# Nanobody mutations at the interface with a Bacillota peptidase M15B domain-containing protein

The target is a peptidase M15B domain-containing protein from Bacillota.

Target sequence: MTKIIVDNVYENTLETYYRSEDDTMPYVYGNTMRVKEFRGSSRSSVLWTTNAAMEAWNATRRTYGSPIPFRYAFKRIWEGGHGRQSQHYAGVSFDVGQSLSQSQRNRIWNVANDLGVWSYVEPQYMTPTWDGVSLKKYSST

Starting nanobody, numbered sequentially rather than by an antibody scheme: DVQLVESGGGLVQPGGSLRLSCAASESKALKGTIAWYRQGPGEQRELVAVIEILDYTEYADSVKGRFTISRDNAKNMVYLLMSNLRPEDTAVYYCNRGDREPWGQGTQVTVSS

Predicted structure:
Amino acid sequence: MTKIIVDNVYENTLETYYRSEDDTMPYVYGNTMRVKEFRGSSRSSVLWTTNAAMEAWNATRRTYGSPIPFRYAFKRIWEGGHGRQSQHYAGVSFDVGQSLSQSQRNRIWNVANDLGVWSYVEPQYMTPTWDGVSLKKYSST
Amino acid sequence: DVQLVESGGGLVQPGGSLRLSCAASESKALKGTIAWYRQGPGEQRELVAVIEILDYTEYADSVKGRFTISRDNAKNMVYLLMSNLRPEDTAVYYCNRGDREPWGQGTQVTVSS
Repeated sequence: MTKIIVDNVYENTLETYYRSEDDTMPYVYGNTMRVKEFRGSSRSSVLWTTNAAMEAWNATRRTYGSPIPFRYAFKRIWEGGHGRQSQHYAGVSFDVGQSLSQSQRNRIWNVANDLGVWSYVEPQYMTPTWDGVSLKKYSST
Repeated sequence: DVQLVESGGGLVQPGGSLRLSCAASESKALKGTIAWYRQGPGEQRELVAVIEILDYTEYADSVKGRFTISRDNAKNMVYLLMSNLRPEDTAVYYCNRGDREPWGQGTQVTVSS
């Protein structure tokens, strides 16, 4: 069993789940994000996410309509690269799509950006040769 | 603590309809994903329907085409409209934000001739 902690941003509580690597992640409905897929290349014994991020993911994945390879998620106390005392919110960052073509990553980007469910989507124009898509969902929004 | 309260159950004949309601003590509680579960006598609790952000929905195969989950943000309510009810739909129905404690008291649906 893998321990999964979900920060419930609406109730401001931490939820604990124990699931096998072949089970679906919490808050994932109608798609095939298994625990092992969310883990990606992570070696952590504890996986962390937020319900807001999983909901944003569900919307993105459903609209995109095809599997999106997941590399890993970052949990941070403070987002945006600032120190612990920053005004930035805690949240998660998903790094996805590395094994896909650039055209597929561009479409993922467009879907994620157009849905308006993410706090930050790494700007497409910043590099013409991205190897992935970074999606961030802050806990306090 | 945020509380979810189920209502709208009752006794109904096969083929009948009921609308269940899920109310929250705080408006934020119904912003995200809300799901309906049911537990029949001697059975495990099972997922019935889910409504996600942007009002995407999913249903258990056993209820597809008969049940409709919806959200009314103005009233802070989530509903489960059950149509063409069958005896096997007899259960206590619960709404929840996830598959986690605490569960409400639920609302009993009994489909019997």

All structures and effects on binding are computed predictions, untested by experiment.

## CDR2 and CDR3 contacts

The first mutant carries p.Glu52Asp in CDR2, where the binder's glutamate lies against target Asn58 and forms a salt bridge with target Arg62. The predicted direction of binding is downward, and the starting design remains the baseline. The mutant cannot be placed reliably on the target. Aspartate keeps the charge but is one methylene shorter, which suggests that reach matters here.

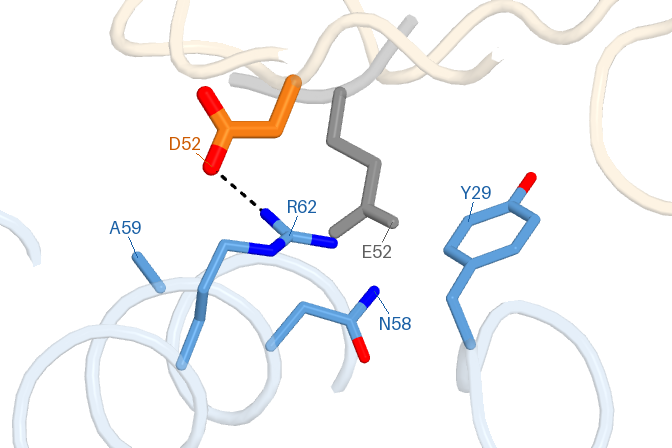
The p.Glu52Asp site with target Tyr29, Asn58, Ala59 and Arg62; close-ups show the old side chain in gray, the new in orange and target residues in blue. Only one of the repeated predictions is pictured each time, with dashes for its possible hydrogen bonds; a bond that most other predictions lack is treated as absent in the text.

Nearby, p.Leu54Val replaces a CDR2 leucine that rests on target Val117. This mutation is predicted to weaken the interaction and is not kept. No dependable binding geometry emerges; the shorter, β-branched valine may fit this hydrophobic contact less well.

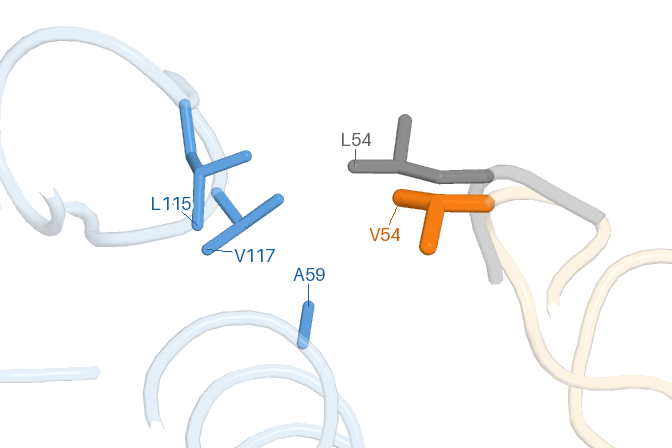
The p.Leu54Val mutant laid onto the earlier pose, with target Ala59, Leu115 and Val117.

In CDR3, p.Gly98Phe alters a glycine that only grazes target Tyr17, Tyr27 and Tyr29. The mutant's expected affinity trails that of the baseline, which stands. Its placement is uncertain. Although aromatic neighbors can favor phenylalanine, there may be no room for a ring, or the loop may need glycine's flexibility.

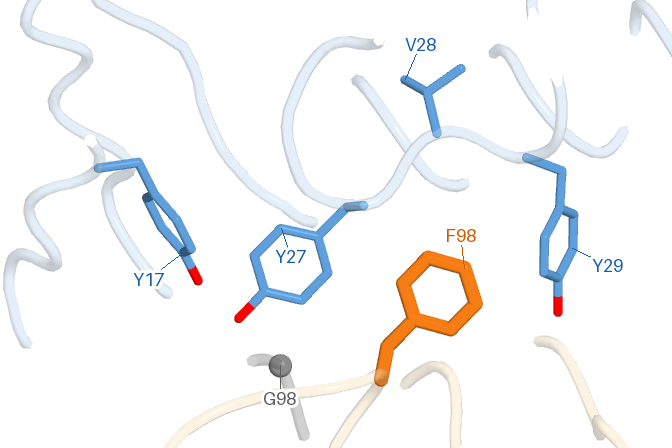
The p.Gly98Phe site with target Tyr17, Tyr27, Val28 and Tyr29.

## The CDR2 flank and its CDR3 neighbors

The next mutant combines p.Glu58Tyr in CDR2 with p.Asp99His in CDR3. The binder's Glu58 forms a salt bridge with target Arg62, while its Asp99 just brushes target Tyr17. The predicted change in binding is an increase, and both mutations enter the baseline. Tyr58 gives up the salt bridge and lies against target Tyr29 and Gly30, whereas His99 remains peripheral. Aromatic packing on this loop is a plausible explanation, but the two contributions cannot be separated.

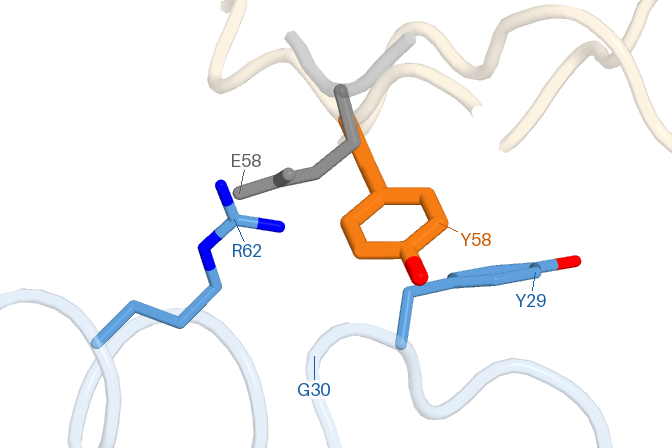
The p.Glu58Tyr site with target Tyr29, Gly30 and Arg62.

With p.Tyr58Asp, the ring covering target Tyr29 and Gly30 gives way to a short acid. This binder is predicted to underperform the baseline by a wide margin, so Tyr58 stays. The model finds no convincing pose. Restoring negative charge near target Arg62 apparently cannot replace the ring's packing, at least with a side chain this short.

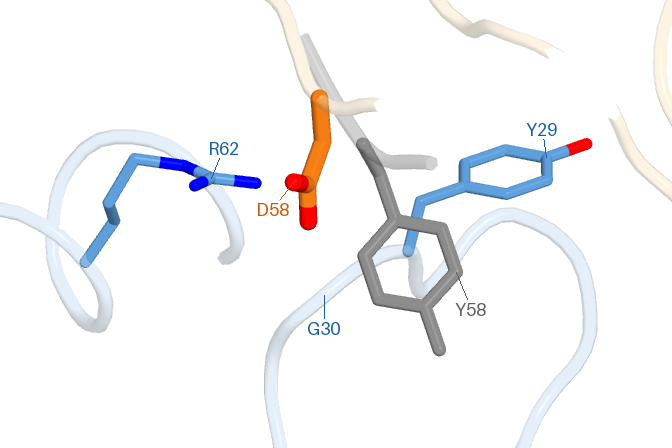
The p.Tyr58Asp site with target Tyr29, Gly30 and Arg62.

The mutation p.Tyr56Phe removes the hydroxyl from a CDR2 tyrosine that contacts Ala59 and hydrogen-bonds to Thr63, both on a target helix. As a result, predicted affinity increases, and the mutant becomes the baseline. Phe56 retains the Ala59 contact without the hydrogen bond. The site probably rewards nonpolar packing, and the bond may not repay the cost of taking the hydroxyl out of water.

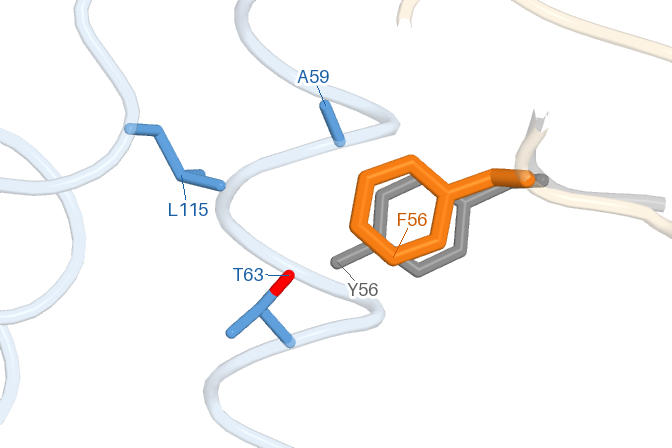
The p.Tyr56Phe site with target Ala59, Thr63 and Leu115.

## CDR3 and CDR1 at the target's N-terminal region

In CDR3, p.Arg100Ala truncates an arginine that forms salt bridges with target Glu11 and Glu15 and also leans on the latter. Computed binding moves upward, and the mutation is carried forward. Ala100 sits against target Glu15 and Tyr17. Exposed salt bridges often contribute little once desolvation and side-chain ordering are paid for, and a compact residue may let the loop settle closer to this strand.

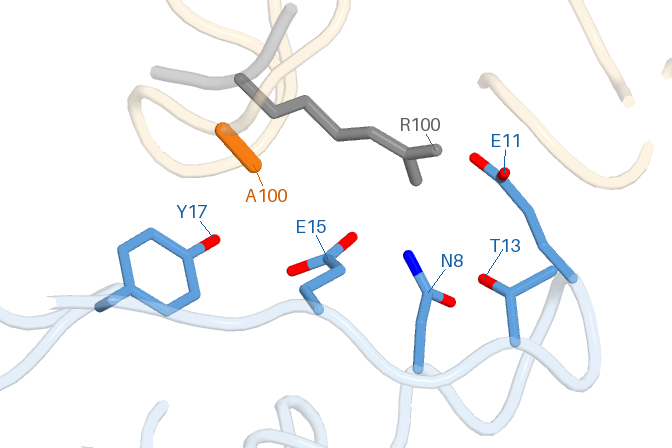
The p.Arg100Ala site with target Asn8, Glu11, Thr13, Glu15 and Tyr17.

In CDR1, p.Lys28Arg changes a lysine that makes only glancing contact with target Tyr10. The mutation is expected to strengthen the interaction and joins the baseline. Arg28 hydrogen-bonds to the backbone of target Tyr10 and Glu11 and rests against Glu11. Since the charge is unchanged, the likely advantage is the guanidinium group, whose several donors can engage neighboring carbonyls together.

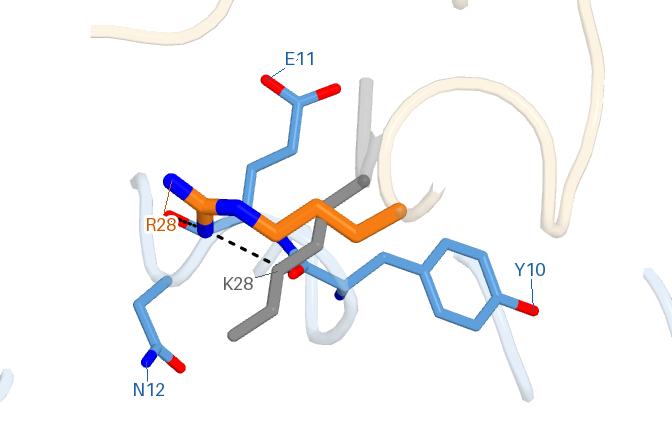
The p.Lys28Arg site with target Tyr10, Glu11 and Asn12.

The mutation p.Gly98Gln adds a polar side chain to the CDR3 glycine, whose backbone now hydrogen-bonds to target Tyr17. The predicted affinity falls far short of the baseline's, and glycine is retained. Gln98 loses that bond and merely skims target Tyr17 and Tyr27. The binder also loses both Arg28 hydrogen bonds and the contact between Ala100 and target Glu15. As with phenylalanine, a side chain here seems to disturb how the loop is seated.

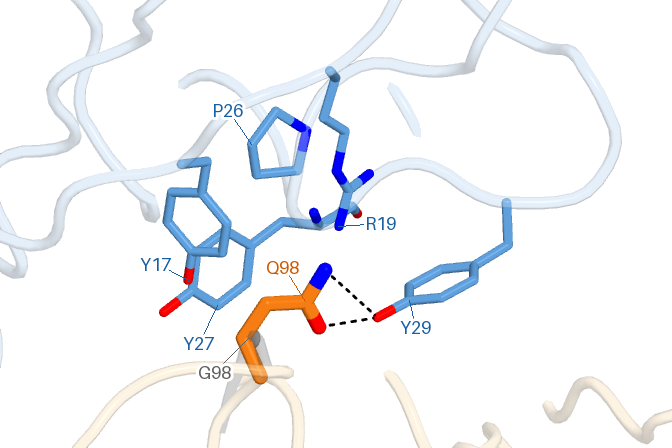
The p.Gly98Gln site with target Tyr17, Arg19, Pro26, Tyr27 and Tyr29.

## The helix-facing surface and the flanking loops

Back in CDR2, p.Phe56Leu exchanges the ring on target Ala59 for an aliphatic side chain. Essentially no change in binding is predicted, and the baseline keeps Phe56. Leu56 makes the same contact, and the binder's Tyr58 gains one with target Arg62. Together with the tyrosine comparison, this suggests that hydrophobicity matters more than aromaticity at this position.

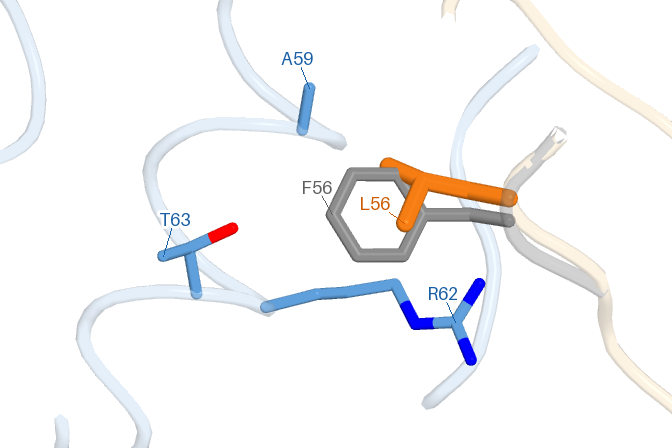
The p.Phe56Leu site with target Ala59, Arg62 and Thr63.

Two CDR2 mutations, p.Glu52Leu and p.Thr57Ile, come together. Glu52 now touches target Tyr29, hydrogen-bonds to Asn58 and pairs with Arg62, while the backbone of the binder's Thr57 hydrogen-bonds to the same arginine. This binder is modeled as greatly underperforming the baseline, and neither mutation is kept. Its pose is unresolved. Leucine cannot supply glutamate's polar interactions, a likely cost, although isoleucine's share is unknown.

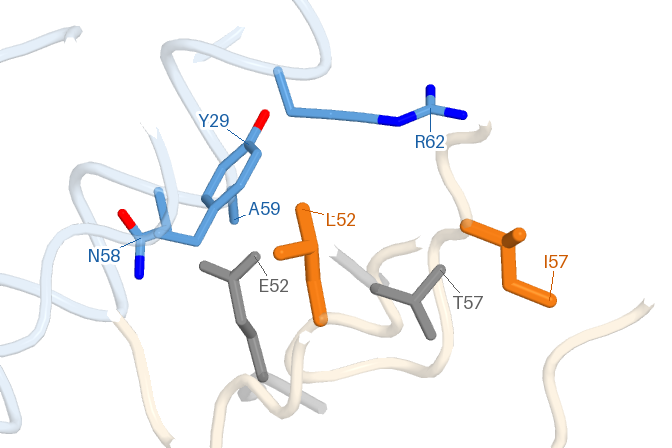
The p.Glu52Leu and p.Thr57Ile sites with target Tyr29, Asn58, Ala59 and Arg62.

The next mutant pairs p.Arg28Lys with p.Glu52Asp, altering the binder's contacts with both the target's Tyr10–Glu11 backbone and its Tyr29, Asn58 and Arg62. Predicted affinity decreases sharply, leaving the baseline unchanged. Lys28 hardly reaches its loop, and Asp52 keeps only the Arg62 salt bridge.

The pose also shifts. Binder Tyr58, Arg97 and Gly98 gain contacts with target Arg62, Glu15 and Tyr27, respectively, while binder Lys31, Thr33 and Ile53 lose theirs with target Tyr10, Tyr27 and Ala59. Lys28 and Asp52 were each disfavored in earlier single comparisons, so both probably contribute.

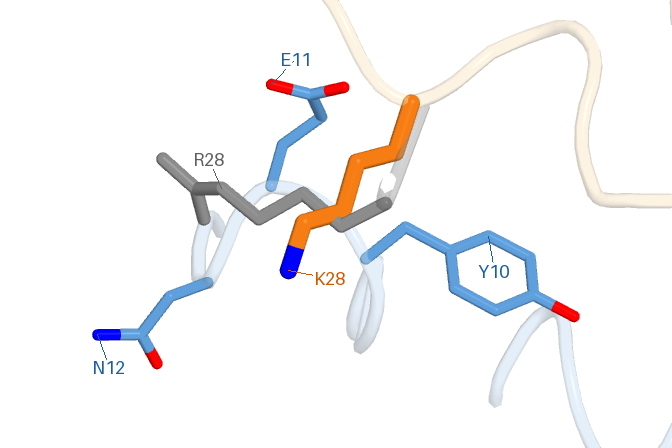
The p.Arg28Lys site with target Tyr10, Glu11 and Asn12.

Another combination, p.Glu52Tyr with p.Gly98Val, replaces the glutamate engaging target Tyr29, Asn58 and Arg62 and the glycine bonded to target Tyr17. The computed trend in binding is steeply downward, and the baseline stands. No reliable complex is obtained. Tyrosine removes the charge and valine may crowd CDR3, so either could be responsible.

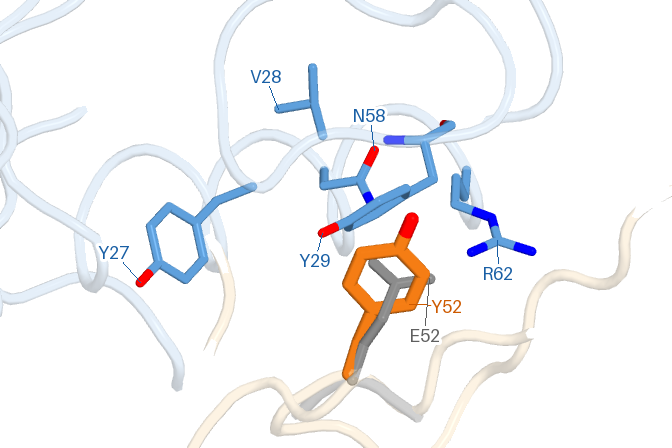
The p.Glu52Tyr site, with the mutant laid onto the earlier pose, beside target Tyr27, Val28, Tyr29, Asn58 and Arg62.

## The CDR1 and CDR3 edge

The mutations p.Gly32Asn and p.Arg97Lys affect a CDR1 glycine in slight contact with target Tyr10 and Glu55 and a CDR3 arginine that forms a salt bridge with target Glu11. The pair is predicted to weaken the interaction greatly and is not adopted. The binder's position is poorly defined. Asparagine may strain or crowd CDR1, and lysine may pair less well with the glutamate, but neither effect is isolated.

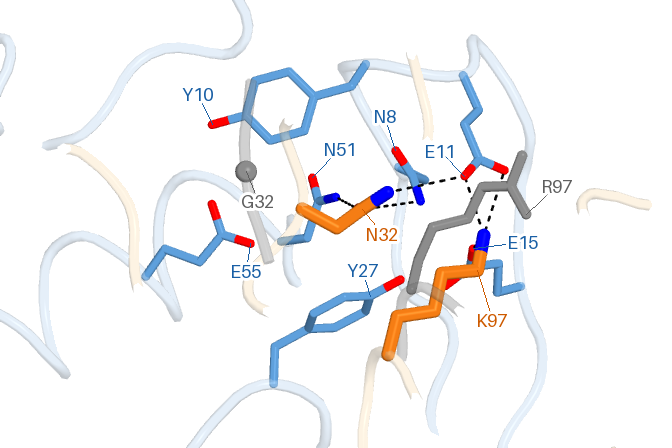
The p.Gly32Asn and p.Arg97Lys sites with target Asn8, Tyr10, Glu11, Glu15, Tyr27, Asn51 and Glu55.

The mutation p.Ala100Val enlarges the CDR3 residue lying against target Glu15 and Tyr17. Its expected affinity roughly equals that of the baseline, which retains alanine. Val100 contacts Glu15 but no longer Tyr17. The position appears to accept a small nonpolar side chain without rewarding the extra methyl groups.

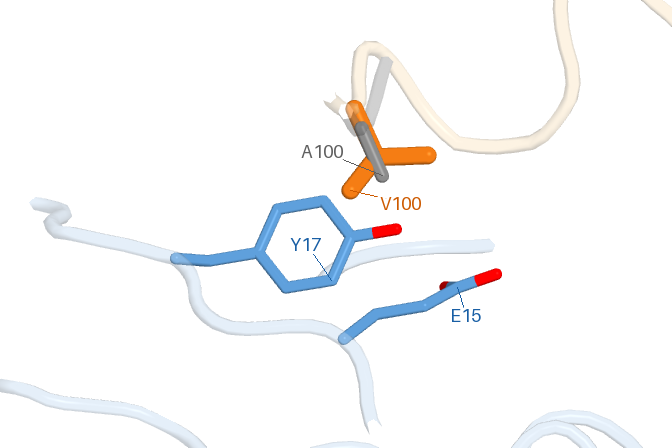
The p.Ala100Val site with target Glu15 and Tyr17.

## The interface as a whole

The best design carries p.Lys28Arg, p.Tyr56Phe, p.Glu58Tyr, p.Asp99His and p.Arg100Ala. It has a confidently modeled interface and is predicted to bind far better than the starting nanobody.

Final sequence: DVQLVESGGGLVQPGGSLRLSCAASESRALKGTIAWYRQGPGEQRELVAVIEILDFTYYADSVKGRFTISRDNAKNMVYLLMSNLRPEDTAVYYCNRGHAEPWGQGTQVTVSS

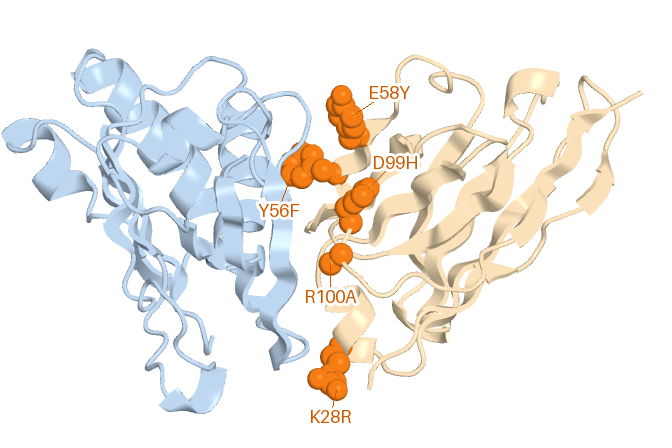
The final complex, with the target in pale blue, the binder in pale orange and side chains that differ from the start as orange spheres.

Along the target helix, the predictions favor glutamate at binder position 52, long enough to engage both Asn58 and Arg62, and a hydrophobic phenylalanine or leucine at position 56 over Ala59. On the adjoining loops, they favor binder Tyr58 against target Tyr29 and Gly30, and binder Leu54 against target Val117. Binder Thr33, Leu47 and Val50 also cover target Tyr29, and binder Thr33 and Ile53 engage target Glu55, although these positions are not varied.

Near the target's N-terminus, the predictions favor arginine at binder position 28 for the Tyr10–Glu11 backbone, glycine at 98 beside Tyr17, and alanine or valine at 100 against Glu15. Binder Gly32 and Arg97 are prudent to retain, though they are only changed together, and His99 has no separately established benefit.

The predictions argue against shortening binder residues 52 or 54, neutralizing 52, placing aspartate at 58 or adding bulk at 98. They also caution against valuing every polar contact, since the favored design does without the starting salt bridges at positions 58 and 100 and the hydrogen bond at 56.